The binder covers an exposed β-strand of a peptidase C39 domain-containing protein from Chloroflexota, together with the flanking helices. This surface combines an accessible backbone edge and a hydrophobic patch with charged residues on either side.

Target sequence: MKLSVTHFRQQQPYTCLVTCVRMILAYAGQDHTEDELSNAFNTIPMWGTQPEAVISGLETLGYHGLWFENAGLERLFDLLNHGWPVIVFLRAADLPHGHTGIHAIVIIGIEGNDILYLDPTVEKELHLDIPLFLVAWANLGNQGMVAWI

Starting binder sequence: MKIRIRWRRRRRTGDDRVLVRITLENGEIVRKEIEVDPDELEGEVEADGPKAFANDKPIPIVDVEVLN

Predicted starting complex, target first:
Amino acid sequence: MKLSVTHFRQQQPYTCLVTCVRMILAYAGQDHTEDELSNAFNTIPMWGTQPEAVISGLETLGYHGLWFENAGLERLFDLLNHGWPVIVFLRAADLPHGHTGIHAIVIIGIEGNDILYLDPTVEKELHLDIPLFLVAWANLGNQGMVAWI
Amino acid sequence: MKIRIRWRRRRRTGDDRVLVRITLENGEIVRKEIEVDPDELEGEVEADGPKAFANDKPIPIVDVEVLN
Repeated sequence: MKLSVTHFRQQQPYTCLVTCVRMILAYAGQDHTEDELSNAFNTIPMWGTQPEAVISGLETLGYHGLWFENAGLERLFDLLNHGWPVIVFLRAADLPHGHTGIHAIVIIGIEGNDILYLDPTVEKELHLDIPLFLVAWANLGNQGMVAWI
Repeated sequence: MKIRIRWRRRRRTGDDRVLVRITLENGEIVRKEIEVDPDELEGEVEADGPKAFANDKPIPIVDVEVLN
């Protein structure tokens, strides 16, 4: 199963989380620019965006956000099946792209033995083997974030 | 989808929104901002949540901590 999420590419090296939120808000029918969301989430140039600030900023915009950790694959599957794309946090080095630092991506589906995702640094749909994803996800505490109207 | 959150805090901040850390029985942790009565030290709210966290397979809440 796969959700039809519009892909956006991050405009700054520190805006991966903002861009992930942009994608899930657009999926919910709410279009924002990266700059609007960076301001709402108090993004700090070169340092990025705190997840707490995303939760607070979503509420200020009139939306809702939920940040979770210690989740399992069943939780991720349940969210996707109910139509909720999921932001997850990974060490970038655990992805095939070899990035450094903490990175955010949007999980859009599970098909066969693959996690399907959108990465703000590239402009194509990607996939990762479920066992490899689970190791990467566990390295940062199985964290995720969802938003809705 | 609503989740029912029973919260308490040690002091009033004057804010009508607080960030809570919710621990579920299975060890999952959820952080969400909720609306509160700024004049109260405790209460119960129903907050919007994804269906997977609220109704289909409810996992009991075992702790709620106000973070601010």

The starting minibinder pairs its third strand with the target backbone at Trp67 and Glu69, while binder residues 50 to 53 form a loop over the hydrophobic patch. All structures and outcomes here are computed and have not been tested experimentally. Each variant mutates the binder and is compared with the parent sequence, the best design up to that point.

## Variant 1

Our calculations indicate that Gly27 to Ala, Glu28 to Leu and Ala52 to Tyr together strongly disfavor complex formation. No reliable binding mode emerges. Leucine cannot keep Glu28's salt bridge to target Arg75, and tyrosine may crowd target Asp78 and Leu79, where the small loop alanine sits.

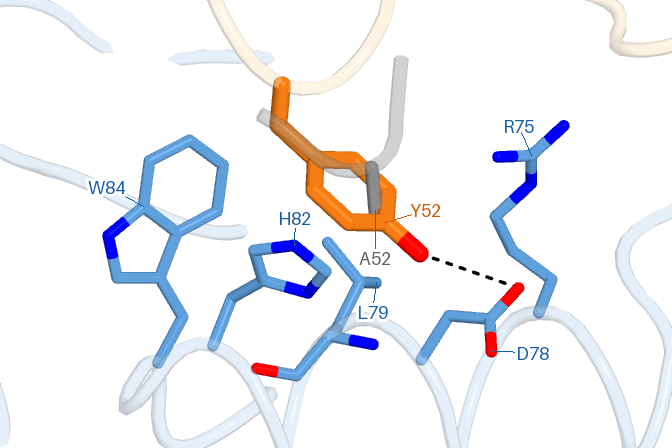
Ala52 to Tyr near target Arg75, Asp78 and Leu79, with the old side chain gray, the new one orange and target residues blue. Throughout, dashed lines are the polar contacts of just the one model drawn; the text follows the consensus of the predictions, so the two can differ.

## Variant 2

After Glu33 to Val, Phe53 to Tyr and Lys57 to Asn, the modelled interface is plausibly more stable. On the third strand, valine gives up a hydrogen bond to target Ser56 but removes a negative charge beside target Glu59, probably relieving repulsion. Tyr53 keeps phenylalanine's contacts with target Leu66 and Arg75, though not with Phe68 and Leu79. Loop position 57 makes no lasting contact either way. All three mutations are carried forward.

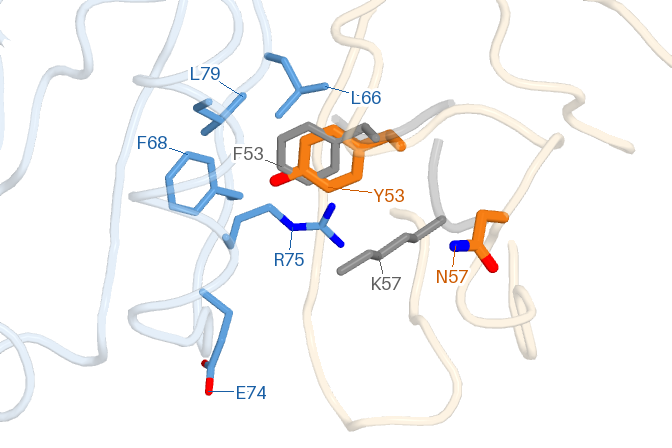
Phe53 to Tyr and Lys57 to Asn, with target Leu66, Phe68, Arg75 and Leu79.

## Variant 3

Given Ile29 to Lys and Lys51 to Arg, the model expects diminished binding. Lys29 preserves the strand pairing with target Glu69 but gains no salt bridge. Arg51 loses the loop's contact with target His82, which may contribute to the decline.

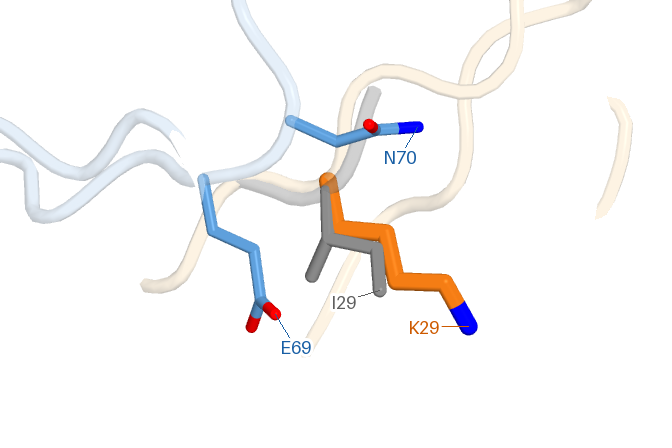
Ile29 to Lys beside target Glu69 and Asn70.

## Variant 4

Arg17 to His, Glu28 to Lys and Val33 to Ala are calculated to strongly disfavor association. The binder cannot be placed with confidence. The mutations probably disrupt the salt bridge from Arg17, on the second strand, to target Glu59, and they put a positive charge where Glu28 pairs with target Arg75.

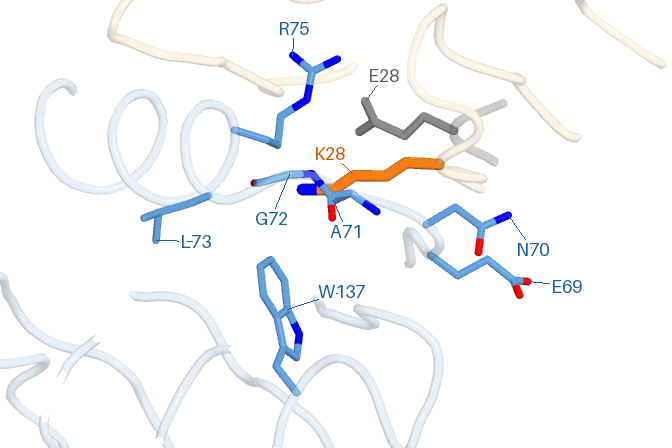
Glu28 to Lys, overlaid on the parent pose, near target Ala71 and Arg75.

## Variant 5

With Arg17 to Met, Arg31 to Phe and Ile59 to Val, the predicted interface is much less stable. No dependable pose is found. Neither Met17 nor Phe31 can replace the arginine salt bridges to target Glu59 and Glu69, respectively. Binder Ile59, in a loop, only grazes target Arg75 in the parent.

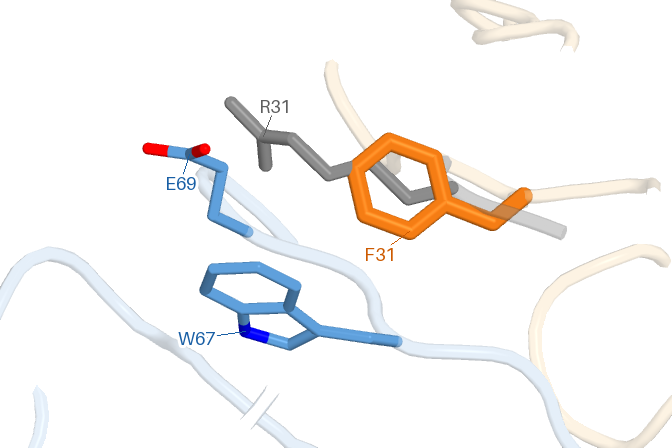
Arg31 to Phe, overlaid on the parent pose, beside target Trp67 and Glu69.

## Variant 6

Given Arg31 to His and Gly49 to Met, the model expects improved binding. His31 gives up the salt bridge to target Glu69 but keeps the strand pairing, lies against target Trp67 and Glu69, and adds a hydrogen bond to the Trp67 backbone. On the fourth strand, Met49 reaches target Leu66, whereas glycine merely brushes target Trp148. Either the new hydrogen bond or the extra hydrophobic burial could explain the gain. Both mutations join the parent sequence.

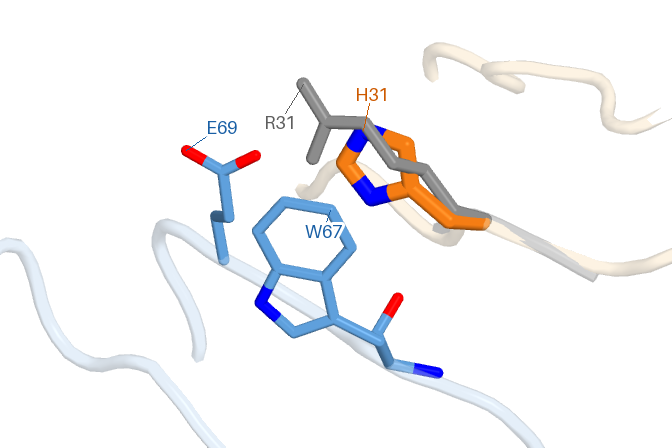
Arg31 to His beside target Trp67 and Glu69.

## Variant 7

Our calculations indicate that Arg17 to Met with Tyr53 to Ala strongly disfavors the complex. Met17 still touches target Glu59, but without arginine's salt bridge and hydrogen bond. Ala53 no longer covers target Leu66 and Arg75, and the neighboring binder residues lose contacts with target Arg75, Asp78 and His82. The aromatic ring may therefore help seat the whole loop.

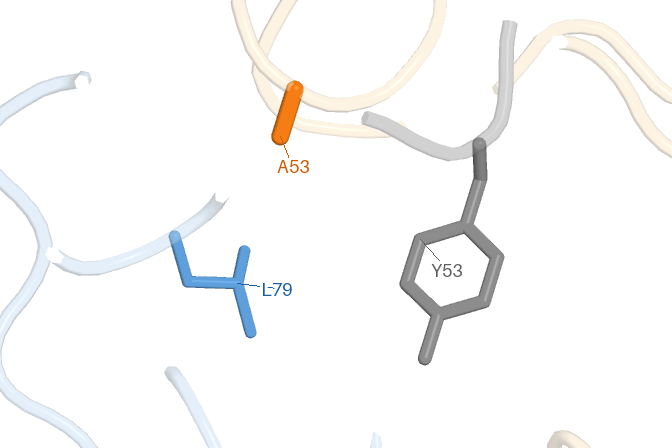
Tyr53 to Ala near target Leu79, with the old binder overlaid on the new pose.

## Variant 8

After Val30 to Met and Asp48 to Thr, the modelled interface is about as stable as before. Methionine rests on target Leu66 as valine does, suggesting room for a longer hydrophobic side chain. On the fourth strand, Thr48 meets target Trp148 more closely than aspartate, without evident benefit. The parent is retained.

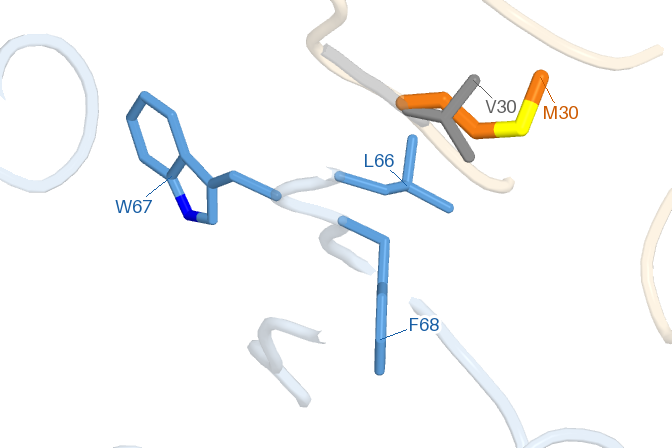
Val30 to Met beside target Leu66, Trp67 and Phe68.

## Variant 9

With Gly27 to Thr and Val30 to Ala, expected binding is diminished. Thr27 keeps glycine's backbone hydrogen bond to target Asn70 and adds another, and Ala30 still touches target Leu66. However, His31 loses its extra bond to target Trp67, and binder lysines 32 and 51 leave target Trp148 and His82. The smaller alanine may seat the strand less well.

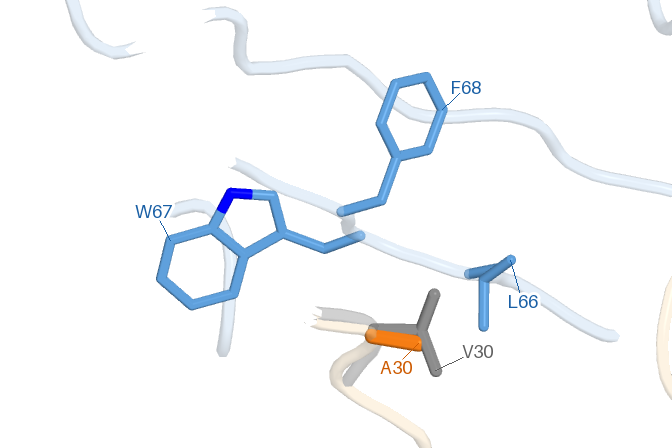
Val30 to Ala beside target Leu66, Trp67 and Phe68.

## Variant 10

Asp48 to Gly and Lys51 to Met are calculated to strongly disfavor complex formation. Glycine loses aspartate's marginal contacts, and Met51 lies on target Trp148 instead of His82. Binder Pro50 also leaves target Trp84. A more flexible approach to the loop may allow it to shift.

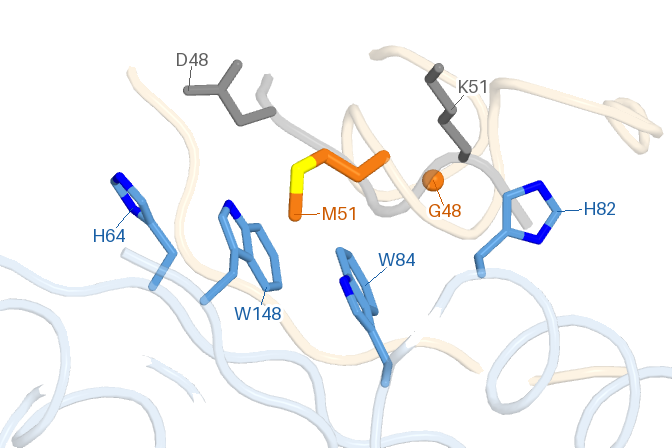
Lys51 to Met and Asp48 to Gly, with target His64, His82, Trp84 and Trp148.

## Variant 11

After Arg17 to Tyr and Glu28 to Asp, the modelled interface is much less stable. Tyr17 makes no persistent contact, and binder Val33 also loses target Glu59. The shorter Asp28 keeps the salt bridge to target Arg75 but no longer rests on target Ala71, so that charge pair alone appears insufficient. A new salt bridge from binder Arg21 to target Glu69 does not compensate.

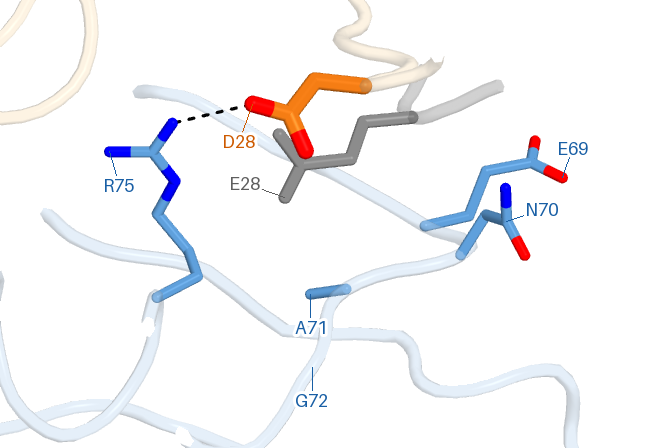
Glu28 to Asp near target Ala71 and Arg75.

## Variant 12

Given Glu28 to Leu and Lys32 to Gly, the model expects greatly diminished binding. Leu28 keeps contact with target Ala71 but cannot pair with Arg75. Gly32 loses both the salt bridge to target Glu59 and the contact with target Trp148, and glycine may also loosen the third strand.

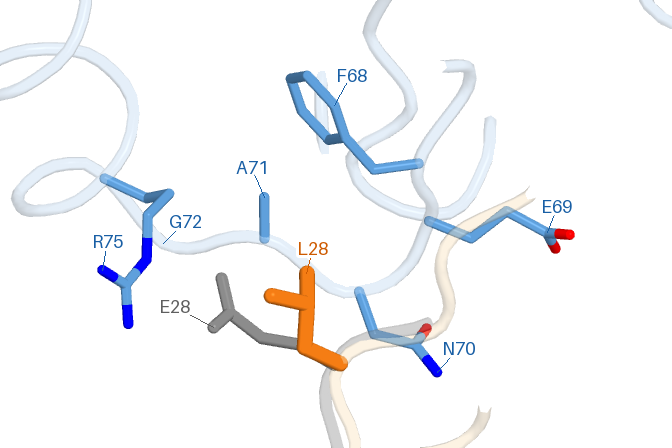
Glu28 to Leu near target Ala71 and Arg75.

## Variant 13

Our calculations indicate that Lys32 to Glu with Ile59 to Val strongly disfavors association. No credible complex is obtained. Binder position 59 is peripheral, so the likelier cause is the charge reversal, which would turn attraction to target Glu59 into repulsion.

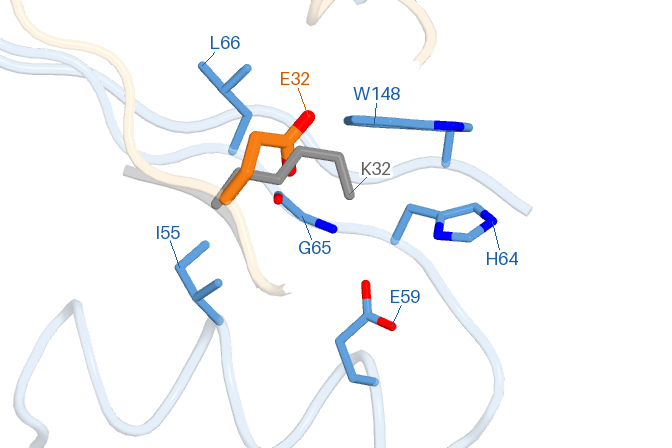
Lys32 to Glu, overlaid on the parent pose, near target Glu59 and Trp148.

## Variant 14

With Glu28 to Asp, His31 to Ile and Tyr53 to Ser, the predicted interface is much less stable. The binder's position is unresolved. Isoleucine cannot make histidine's side-chain hydrogen bond to target Trp67, serine offers little cover for target Leu66, and aspartate has less reach toward target Ala71.

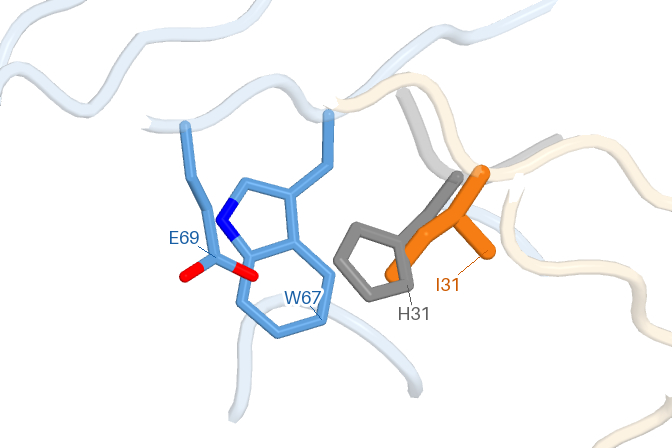
His31 to Ile, overlaid on the parent pose, beside target Trp67 and Glu69.

## Variant 15

Given Val33 to Glu and Ala52 to Asp, the model expects diminished binding. Glu33 regains its hydrogen bond to target Ser56 but loses valine's contact with target Ile55. Asp52 gains a hydrogen bond to target His82 and leaves target Asp78. Placing carboxylates near the acidic Glu59 and Asp78 of the target may cost more than these bonds return.

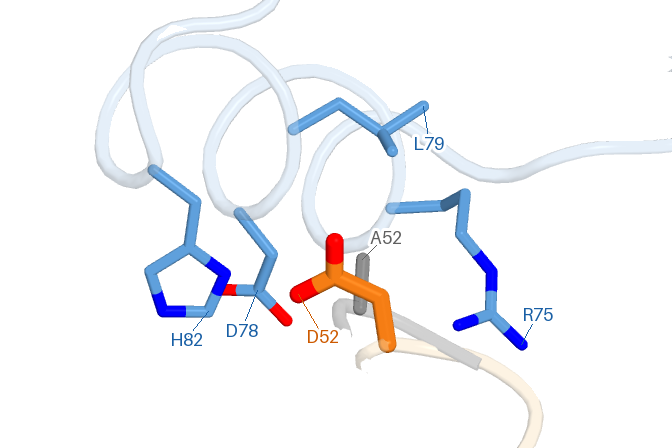
Ala52 to Asp among target Arg75, Asp78, Leu79 and His82.

## Variant 16

His31 to Tyr and Ala52 to Thr are calculated to strongly disfavor the complex. No trustworthy pose results. Tyrosine may not reproduce histidine's fit against target Trp67, and the branched threonine may disturb the backbone hydrogen bond from position 52 to target Arg75.

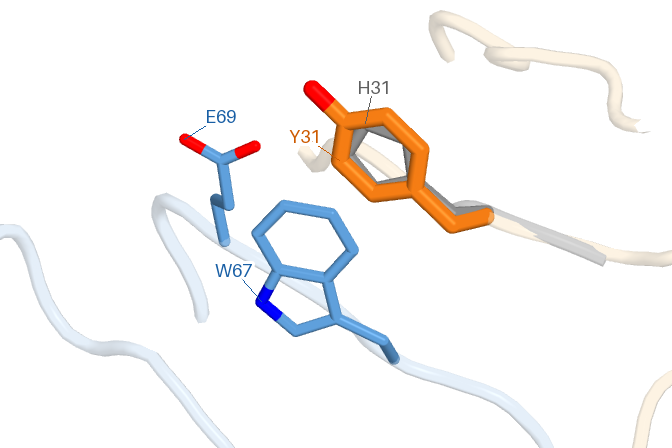
His31 to Tyr, overlaid on the parent pose, beside target Trp67 and Glu69.

## Variant 17

After His31 to Tyr, Lys32 to Arg and Tyr53 to Phe, the predicted interface is much less stable. The binding mode is again undefined. Arg32 preserves the charge facing target Glu59, and Phe53 is accommodated in the starting design. Suspicion therefore falls on Tyr31, shared with variant 16, although it is never tested alone.

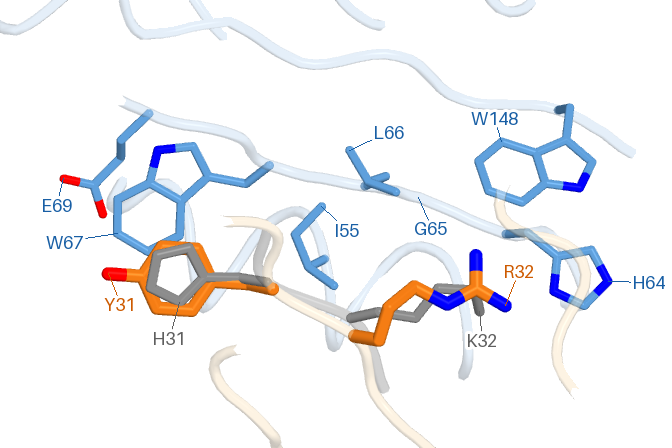
His31 to Tyr and Lys32 to Arg, overlaid on the parent pose, with target Trp67, Glu69 and Trp148.

## What the target wants from a binder

The best design is variant 6, carrying Arg31 to His, Glu33 to Val, Gly49 to Met, Phe53 to Tyr and Lys57 to Asn. Its interface is confidently modelled, and its predicted binding is far better than that of the start.

Final binder sequence: MKIRIRWRRRRRTGDDRVLVRITLENGEIVHKVIEVDPDELEGEVEADMPKAYANDNPIPIVDVEVLN

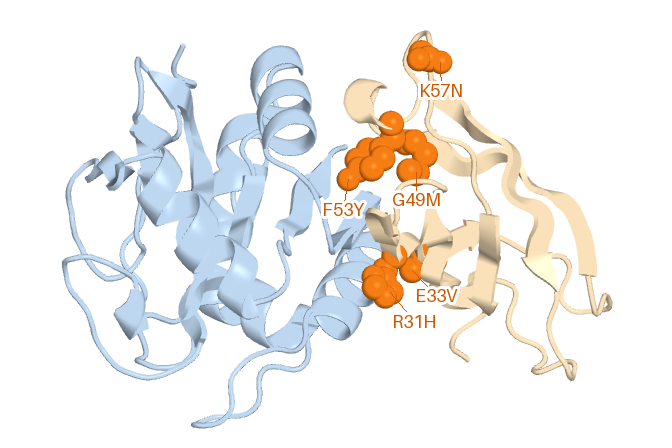
The final complex, with the target pale blue, the binder pale orange and side chains that differ from the start as orange spheres.

Because every variant combines mutations, preferences at single positions are inferences. The predictions favor a binder strand paired with target Trp67 and Glu69 through positions 31 and 29, with histidine at 31 adding a hydrogen bond. They favor complementary charges at both ends of this pairing: Arg17 and Lys32 toward target Glu59, and Glu28 toward target Arg75. Neutral valine suits position 33, beside target Ile55 and Glu59.

The hydrophobic patch around target Leu66 is best covered in these models by valine or methionine at 30, methionine at 49, the unchanged Pro50 and an aromatic ring at 53. In the same loop, the predictions favor Lys51 against target His82 and a small alanine at 52.

The changes to avoid, on this computed evidence, are acidic side chains facing target Glu59 or Asp78, replacement of Arg17 or Glu28, and phenylalanine, tyrosine or isoleucine at 31. Variants that enlarge position 52, shrink position 53 or introduce glycine at 32 or 48 also have weaker predicted binding.